Target, a bacterial RelE/ParE family toxin from a type II toxin-antitoxin system: MSWRVVLRPEVEGDVAEAAGWYEERHKGLGAMFVEEVITVWDELAENPLLNSRRDQAKNVRWRYPKRFPYRIVYEVFDEERVVVVAAVLHATRADRHWRARV

Starting binder, a 125-residue nanobody: QVQLVESGGGLVQAGGSLRLACIASGRTFRRLSMAWFRQAPGKEREFVAAILSIDGSTYYGESVKGRFTISRDNAKNTVYLQMNRLKPEDTAVYFCAATVFSSPSLIRNEGYFFWGQGTQVTVSS

The two are predicted to dock like this:
């Protein structure tokens, strides 16, 4: 049973900034980062509730790519079978940066 | 890992048609916006066409609008470029490219993170 994964507009900028930064450090690393982000989004489409759950007050969760210190923050809308990706931000960024989007 | 492989290039007479294909391997193809770029000798790489993942909207470079059609088949993980009424000026290496974006960066090289090796299209007079 699959879920529809939708991105907030800010997420394109998040991914572009991170991928650009990695690509400047090493050719191909930006593409590797994007591929891992896509992998997480595919996993969310299969089951957004597995291997996650961080926020106590909201149905907001996050996951990490395998090799990159970025948090992929998303909301789950159970009845609609929709996952809304809200942010892709470095794990050291304060929570307020993604909370403004949810 | 996402890999893109182009096919369908070749030699064709002016006025003829060719259909290019780009097969994507790896993760979910349907999350990728796909595009074709081309590069003729001595020229900068030029945007040809794009098809968005989000809604299937299509965009075309001015020089090919009305002659080329981009389409996708999600079941086959393939994007196509139908090229009609070909002109010698269409001679180039055609590259398939992919991104997760759907914003204005679609017409620029920097908006694409995955690239194929290219396929040669030659249009003779």

The site comprises helical target residues from E12 to E23 and from G30 to E46, together with strand residues V5 and L7. Numbering runs sequentially along each chain, not by an antibody scheme. All structures and binding outcomes here are predictions, with no experimental measurements behind them. Every replacement is made in the binder, on the best design so far, called the parent.

Problem: Is the CDR3 mutant F114→P predicted to bind better than, worse than, or the same as the parent?

Solution: Worse. Neither design settles into a reliable pose, so contacts cannot explain the difference. The starting design remains the parent.

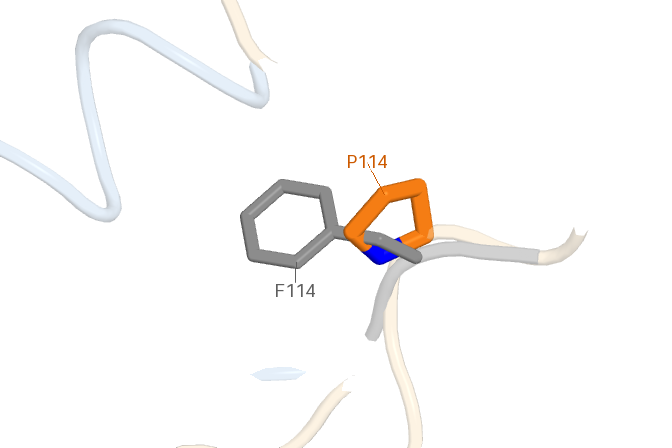
F114→P, old binder overlaid on the new pose, with the old side chain gray, the new orange, and no target residue (otherwise blue) near enough to draw. Each close-up shows one of several predicted models, with close polar atoms joined by dashes; the text goes by what most predictions agree on, which may be fewer bonds.

Problem: Characterise the predicted binding outcome of R31→W in CDR1.

Solution: Greatly improved binding. A well-defined pose appears, with W31 against target V5, L7, I38 and W41 and hydrogen-bonded to target D42. The indole probably suits this spot because it offers both a broad nonpolar face and a hydrogen-bond donor. This mutant becomes the parent.

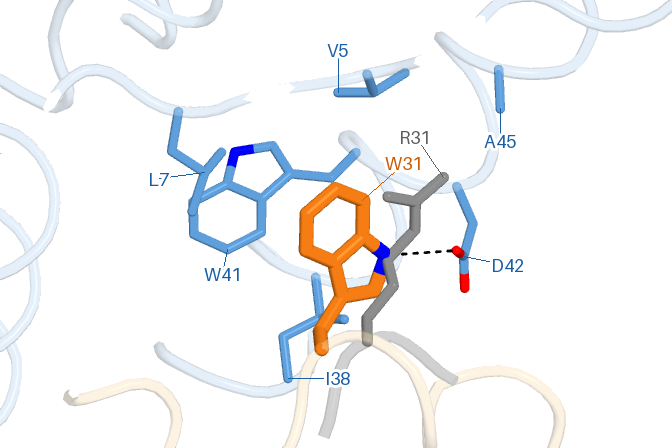
R31→W with target V5, L7, I38, W41 and D42.

Problem: Does I107→L in CDR3 hurt predicted binding?

Solution: No, it is essentially unchanged. Neither side chain keeps contact with the target, and a new contact between binder F113 and target V34 brings no evident benefit. The parent stays.

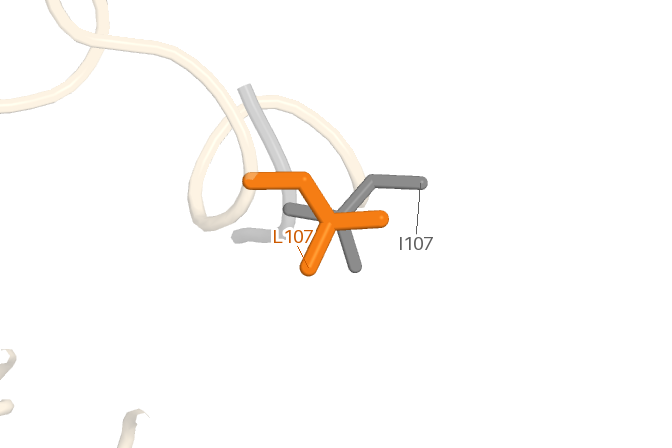
I107→L, with no target residue near enough to draw.

Problem: For the mutant combining S53→W in CDR2 with S105→R and F113→Y in CDR3, which way does predicted binding move?

Solution: Upward: it improves. Unlike the serine, W53 reaches target L7, which binder W31 releases. Y113 keeps the phenylalanine's contacts with target A19, E23, G30 and A31, adds V34, and hydrogen-bonds to the G20 backbone. Position 105 remains unengaged, while binder R27 gains a salt bridge to target D42 and binder S102 loses a hydrogen bond to target E12. No single replacement can be credited, and all three carry forward.

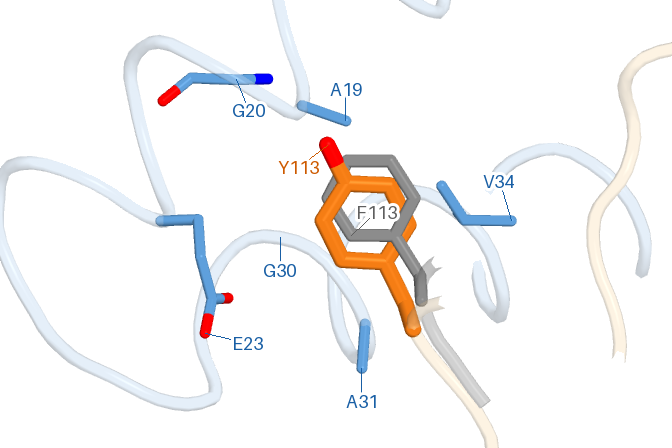
F113→Y with target A19, G20, E23, G30, A31 and V34.

Problem: Up, down, or flat: how does W31→Q, with V100→W and S102→R in CDR3, affect predicted binding?

Solution: Sharply down. In the parent, W31 lies against target V5, I38 and W41, and binder V100 against target V34 and I38. The mutant has no dependable pose. Losing the indole or crowding position 100 could be responsible, but the effects are entangled. The parent stays.

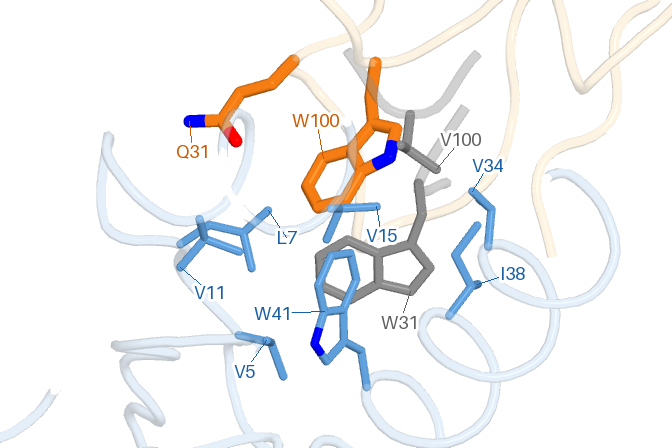
V100→W and W31→Q with target V5, L7, V34, I38 and W41.

Problem: Is S102→R alone predicted to outperform the parent at binding?

Solution: No, it underperforms. R102 keeps the serine's backbone hydrogen bond to target E12, adding a salt bridge there and a hydrogen bond to the target's L7 backbone. Meanwhile binder S103 changes how it bonds to E12, and binder Y113 loses target E23. The contacts do not clearly explain the decline, and the serine stays.

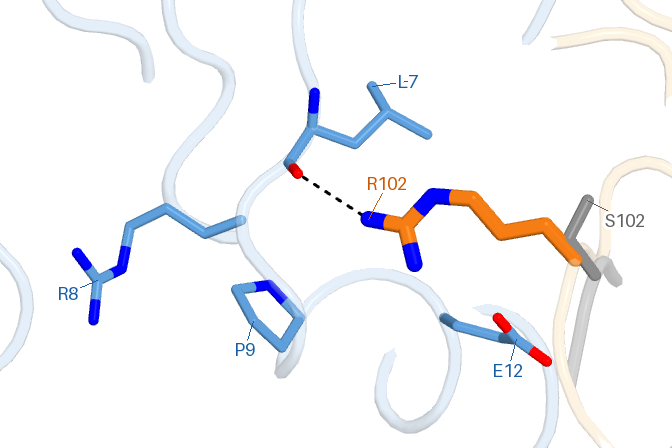
S102→R with target L7, R8, P9 and E12.

Problem: Is predicted binding better, worse, or the same with F114→L?

Solution: Far worse. F114 rests on target A31 and V34, whereas leucine finds no lasting contact. Neighbouring Y113 shifts from target A19 and E23 toward E35, and binder Q1 loses its backbone hydrogen bond to E35. The phenyl ring, which is kept, seems to brace this edge of the interface.

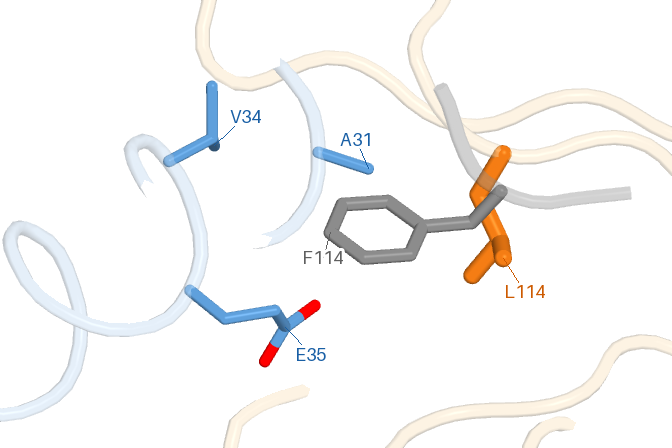
F114→L with target A31, V34 and E35.

Problem: Characterise the modelled effect on binding of R30→L in CDR1.

Solution: Impaired binding. R30 only grazes target D42 and A45, and leucine holds on to nothing. Such light contact explains little, though a positive charge may help near this acidic surface. The parent is retained.

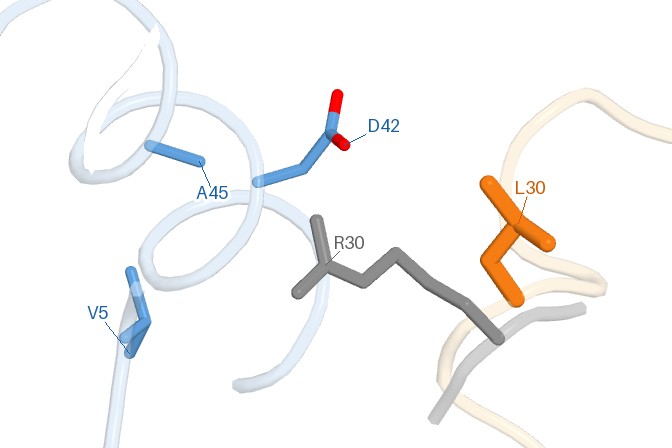
R30→L with target V5, D42 and A45.

Problem: Do T28→S and W31→R in CDR1, with P104→G in CDR3, hurt predicted binding?

Solution: Yes, severely. The parent's T28 and W31 both touch target I38, while its P104 is unengaged. The mutant cannot be placed reliably. Undoing the earlier tryptophan gain is the likely cause, although the other replacements may contribute. None is kept.

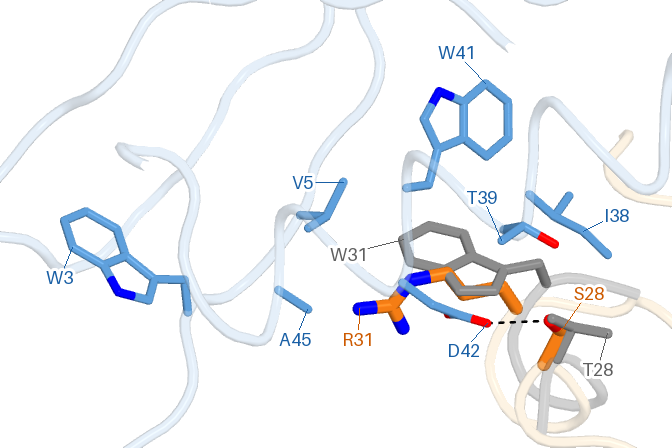
W31→R and T28→S with target V5, I38, T39, W41 and D42.

Problem: For T28→L, indicate the direction of any change in predicted binding.

Solution: Upward: binding improves. Threonine meets only target I38, while leucine spans E35, I38 and D42, on successive helical turns. Its larger nonpolar surface probably covers that ridge better. Binder S103 also gains a hydrogen bond to target E12. This is the new parent.

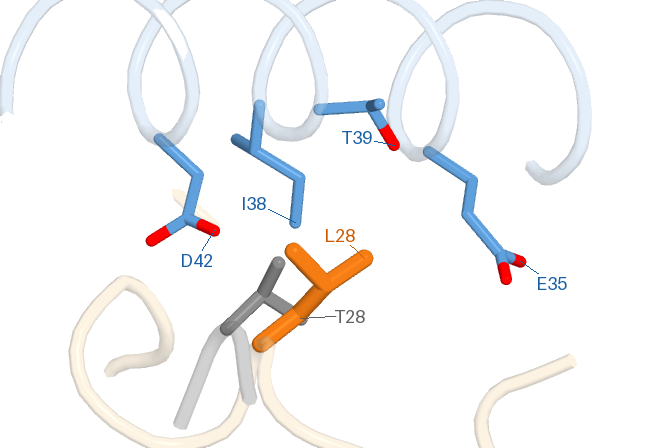
T28→L with target E35, I38, T39 and D42.

Problem: Up, down, or flat: how does L28→M affect computed binding?

Solution: Down. Methionine keeps target I38 but trades E35 and D42 for T39. Target E35 also gains contact with binder F114 and loses its bond to binder Q1. Branched leucine apparently fits better than a flexible chain of similar size, and it stays.

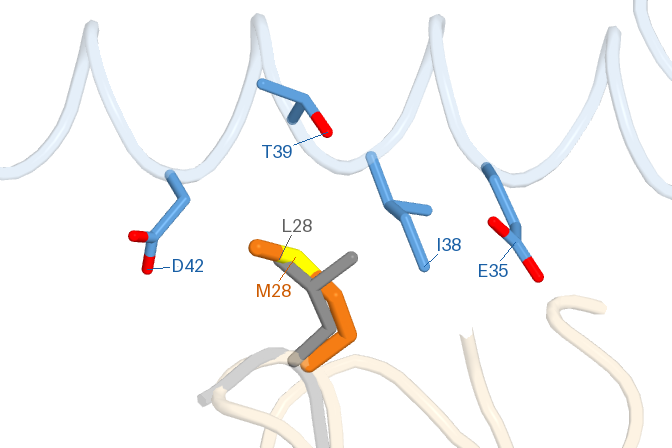
L28→M with target E35, I38, T39 and D42.

Problem: Is the S102→T mutant expected to outperform the parent at binding?

Solution: No, they perform alike. Both residues bond to target E12 through their backbone, which an extra methyl group need not disturb. Binder S103 loses a hydrogen bond to E12 at no apparent cost. The parent stays.

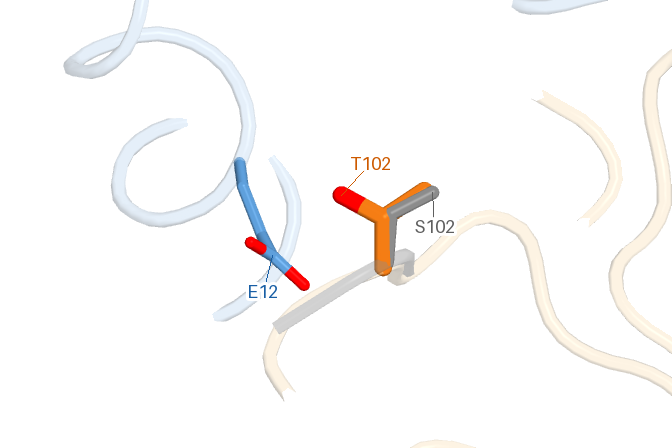
S102→T with target E12.

Problem: With S102→T, L106→I and N109→P together in CDR3, is predicted binding better, worse, or the same?

Solution: Better. T102 now adds a side-chain hydrogen bond to target E12. Binder R105 forms a salt bridge with E12 and leans on target A16, and binder V100 reaches target W41. In exchange, binder positions 103 and 106 let go of E12, and L28 leaves target E35. Position 109 makes no steady contact before or after, though proline may stiffen the loop. Since S102→T alone is neutral, the gain seems to need at least one of its companions. All three carry forward.

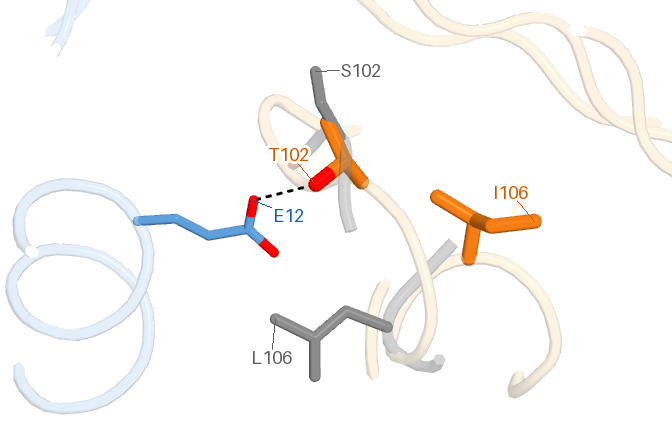
S102→T and L106→I with target E12.

Problem: Characterise the predicted binding outcome of W31→R alone in this parent.

Solution: Greatly impaired binding. Arginine forms a salt bridge with target D42 but gives up the tryptophan's packing against target V5, I38 and W41. Binder Y113 also loses target G30. Charge pairing apparently cannot substitute for covering that hydrophobic patch, so W31 stays.

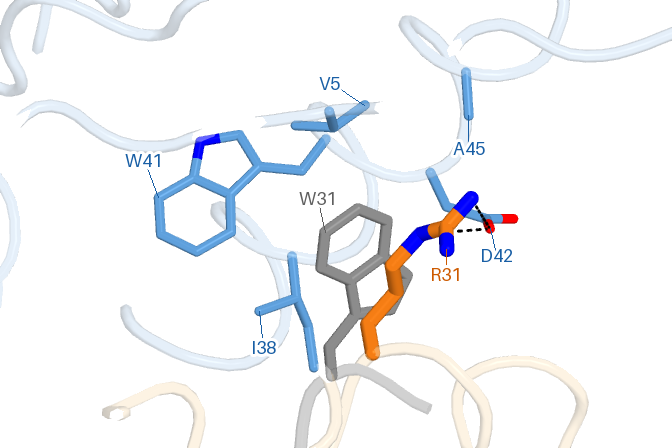
W31→R with target V5, I38, W41, D42 and A45.

Problem: Do R27→G and L28→G in CDR1, with F114→V, hurt modelled binding?

Solution: Yes, badly. No trustworthy pose remains. The replacements remove R27's charge, which pairs with target D42 and E46, and shrink both L28 and F114, which lie along the same target helix. Glycines may also loosen CDR1. The blame cannot be apportioned, and the parent stands.

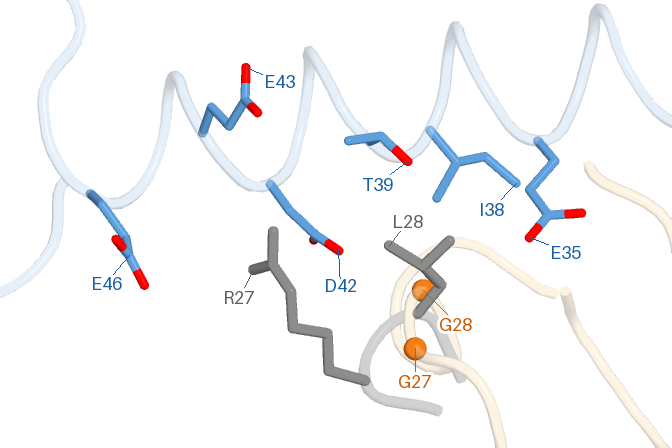
L28→G and R27→G with target E35, I38, D42 and E46.

Problem: For the mutant with R27→L, L28→K and R105→F, indicate the direction of any change in predicted binding.

Solution: Steeply downward. K28 preserves contact with target I38 and D42 and adds a salt bridge to D42. However, L27 and F105 stay unengaged where the arginines pair with target D42, E46 and E12, and binder V100 loses target I38 and W41. Nonpolar side chains plausibly suit these acidic spots poorly, though no replacement is isolated. None is kept.

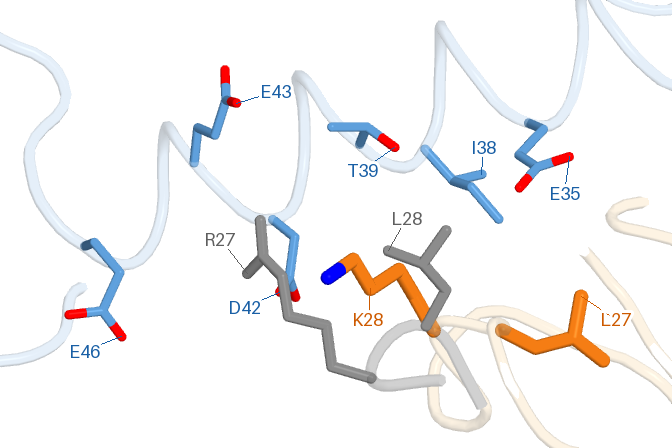
L28→K and R27→L with target E35, I38, D42 and E46.

Problem: Up, down, or flat: how does F114→Y affect predicted binding?

Solution: Down. Phenylalanine touches target A31, V34 and E35, but tyrosine keeps only A31, and binder Q1 loses its bond to E35. The added hydroxyl may push the ring out of place. The parent stays.

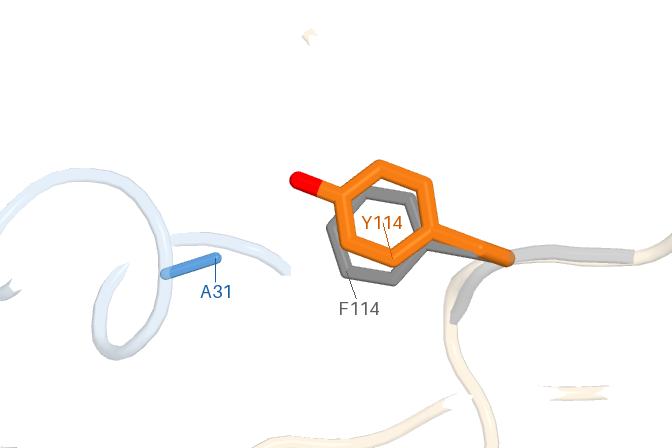
F114→Y with target A31, the old binder overlaid on the new pose.

Problem: Is the mutant with W53→I, T102→L and F114→M predicted to outperform the parent at binding?

Solution: No, it falls far short and has no convincing pose. It removes the indole beside target L7, the hydroxyl bonded to target E12, and the ring on target A31, V34 and E35. Earlier mutants make position 114 a suspect, but any of the three could matter. The parent stays.

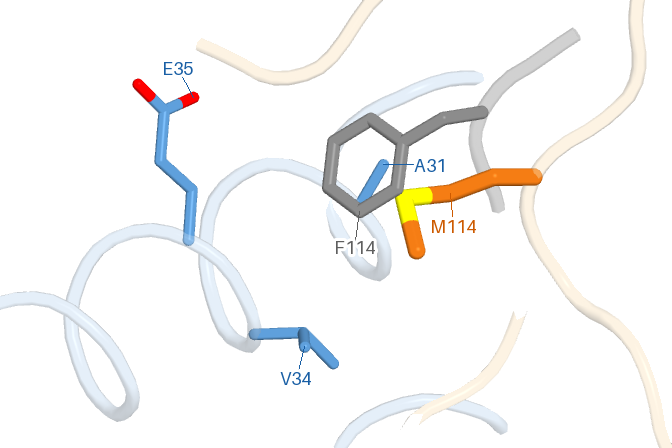
F114→M with target A31, V34 and E35.

The best design overall carries T28→L, R31→W, S53→W, S102→T, S105→R, L106→I, N109→P and F113→Y. It has a confidently modelled interface and is predicted to bind far better than the start.

Final binder: QVQLVESGGGLVQAGGSLRLACIASGRLFRWLSMAWFRQAPGKEREFVAAILWIDGSTYYGESVKGRFTISRDNAKNTVYLQMNRLKPEDTAVYFCAATVFTSPRIIRPEGYYFWGQGTQVTVSS

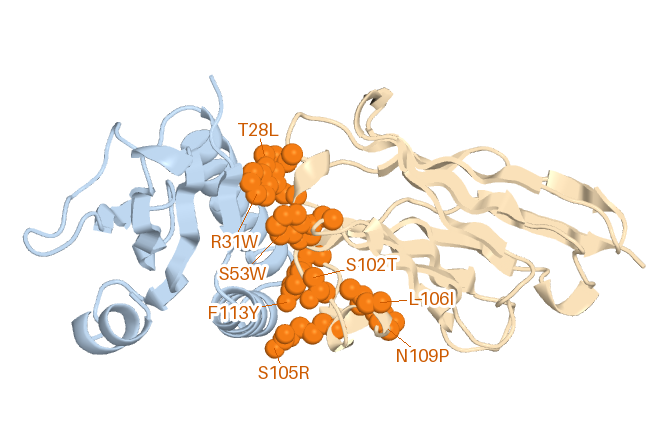
The final complex, with the target pale blue, the binder pale orange, and side chains that differ from the start as orange spheres.

Against this target, the predictions favour a closely fitted hydrophobic centre bordered by partners for acidic residues. Single replacements give the clearest guidance: tryptophan at binder position 31 over target V5, I38 and W41, phenylalanine at 114 against target A31, V34 and E35, leucine at 28 along target I38 and D42, and arginine at 30 near D42.

Less directly, the models support binder R27 beside target D42 and E46, with serine or threonine at 102 and arginine at 105 facing target E12. Binder W53, V100, F101 and Y113 extend the packing. The predictions argue against replacing F114, even with tyrosine, against methionine at 28 or arginine at 102, and against stripping the bordering arginines or trading W31's packing for a salt bridge.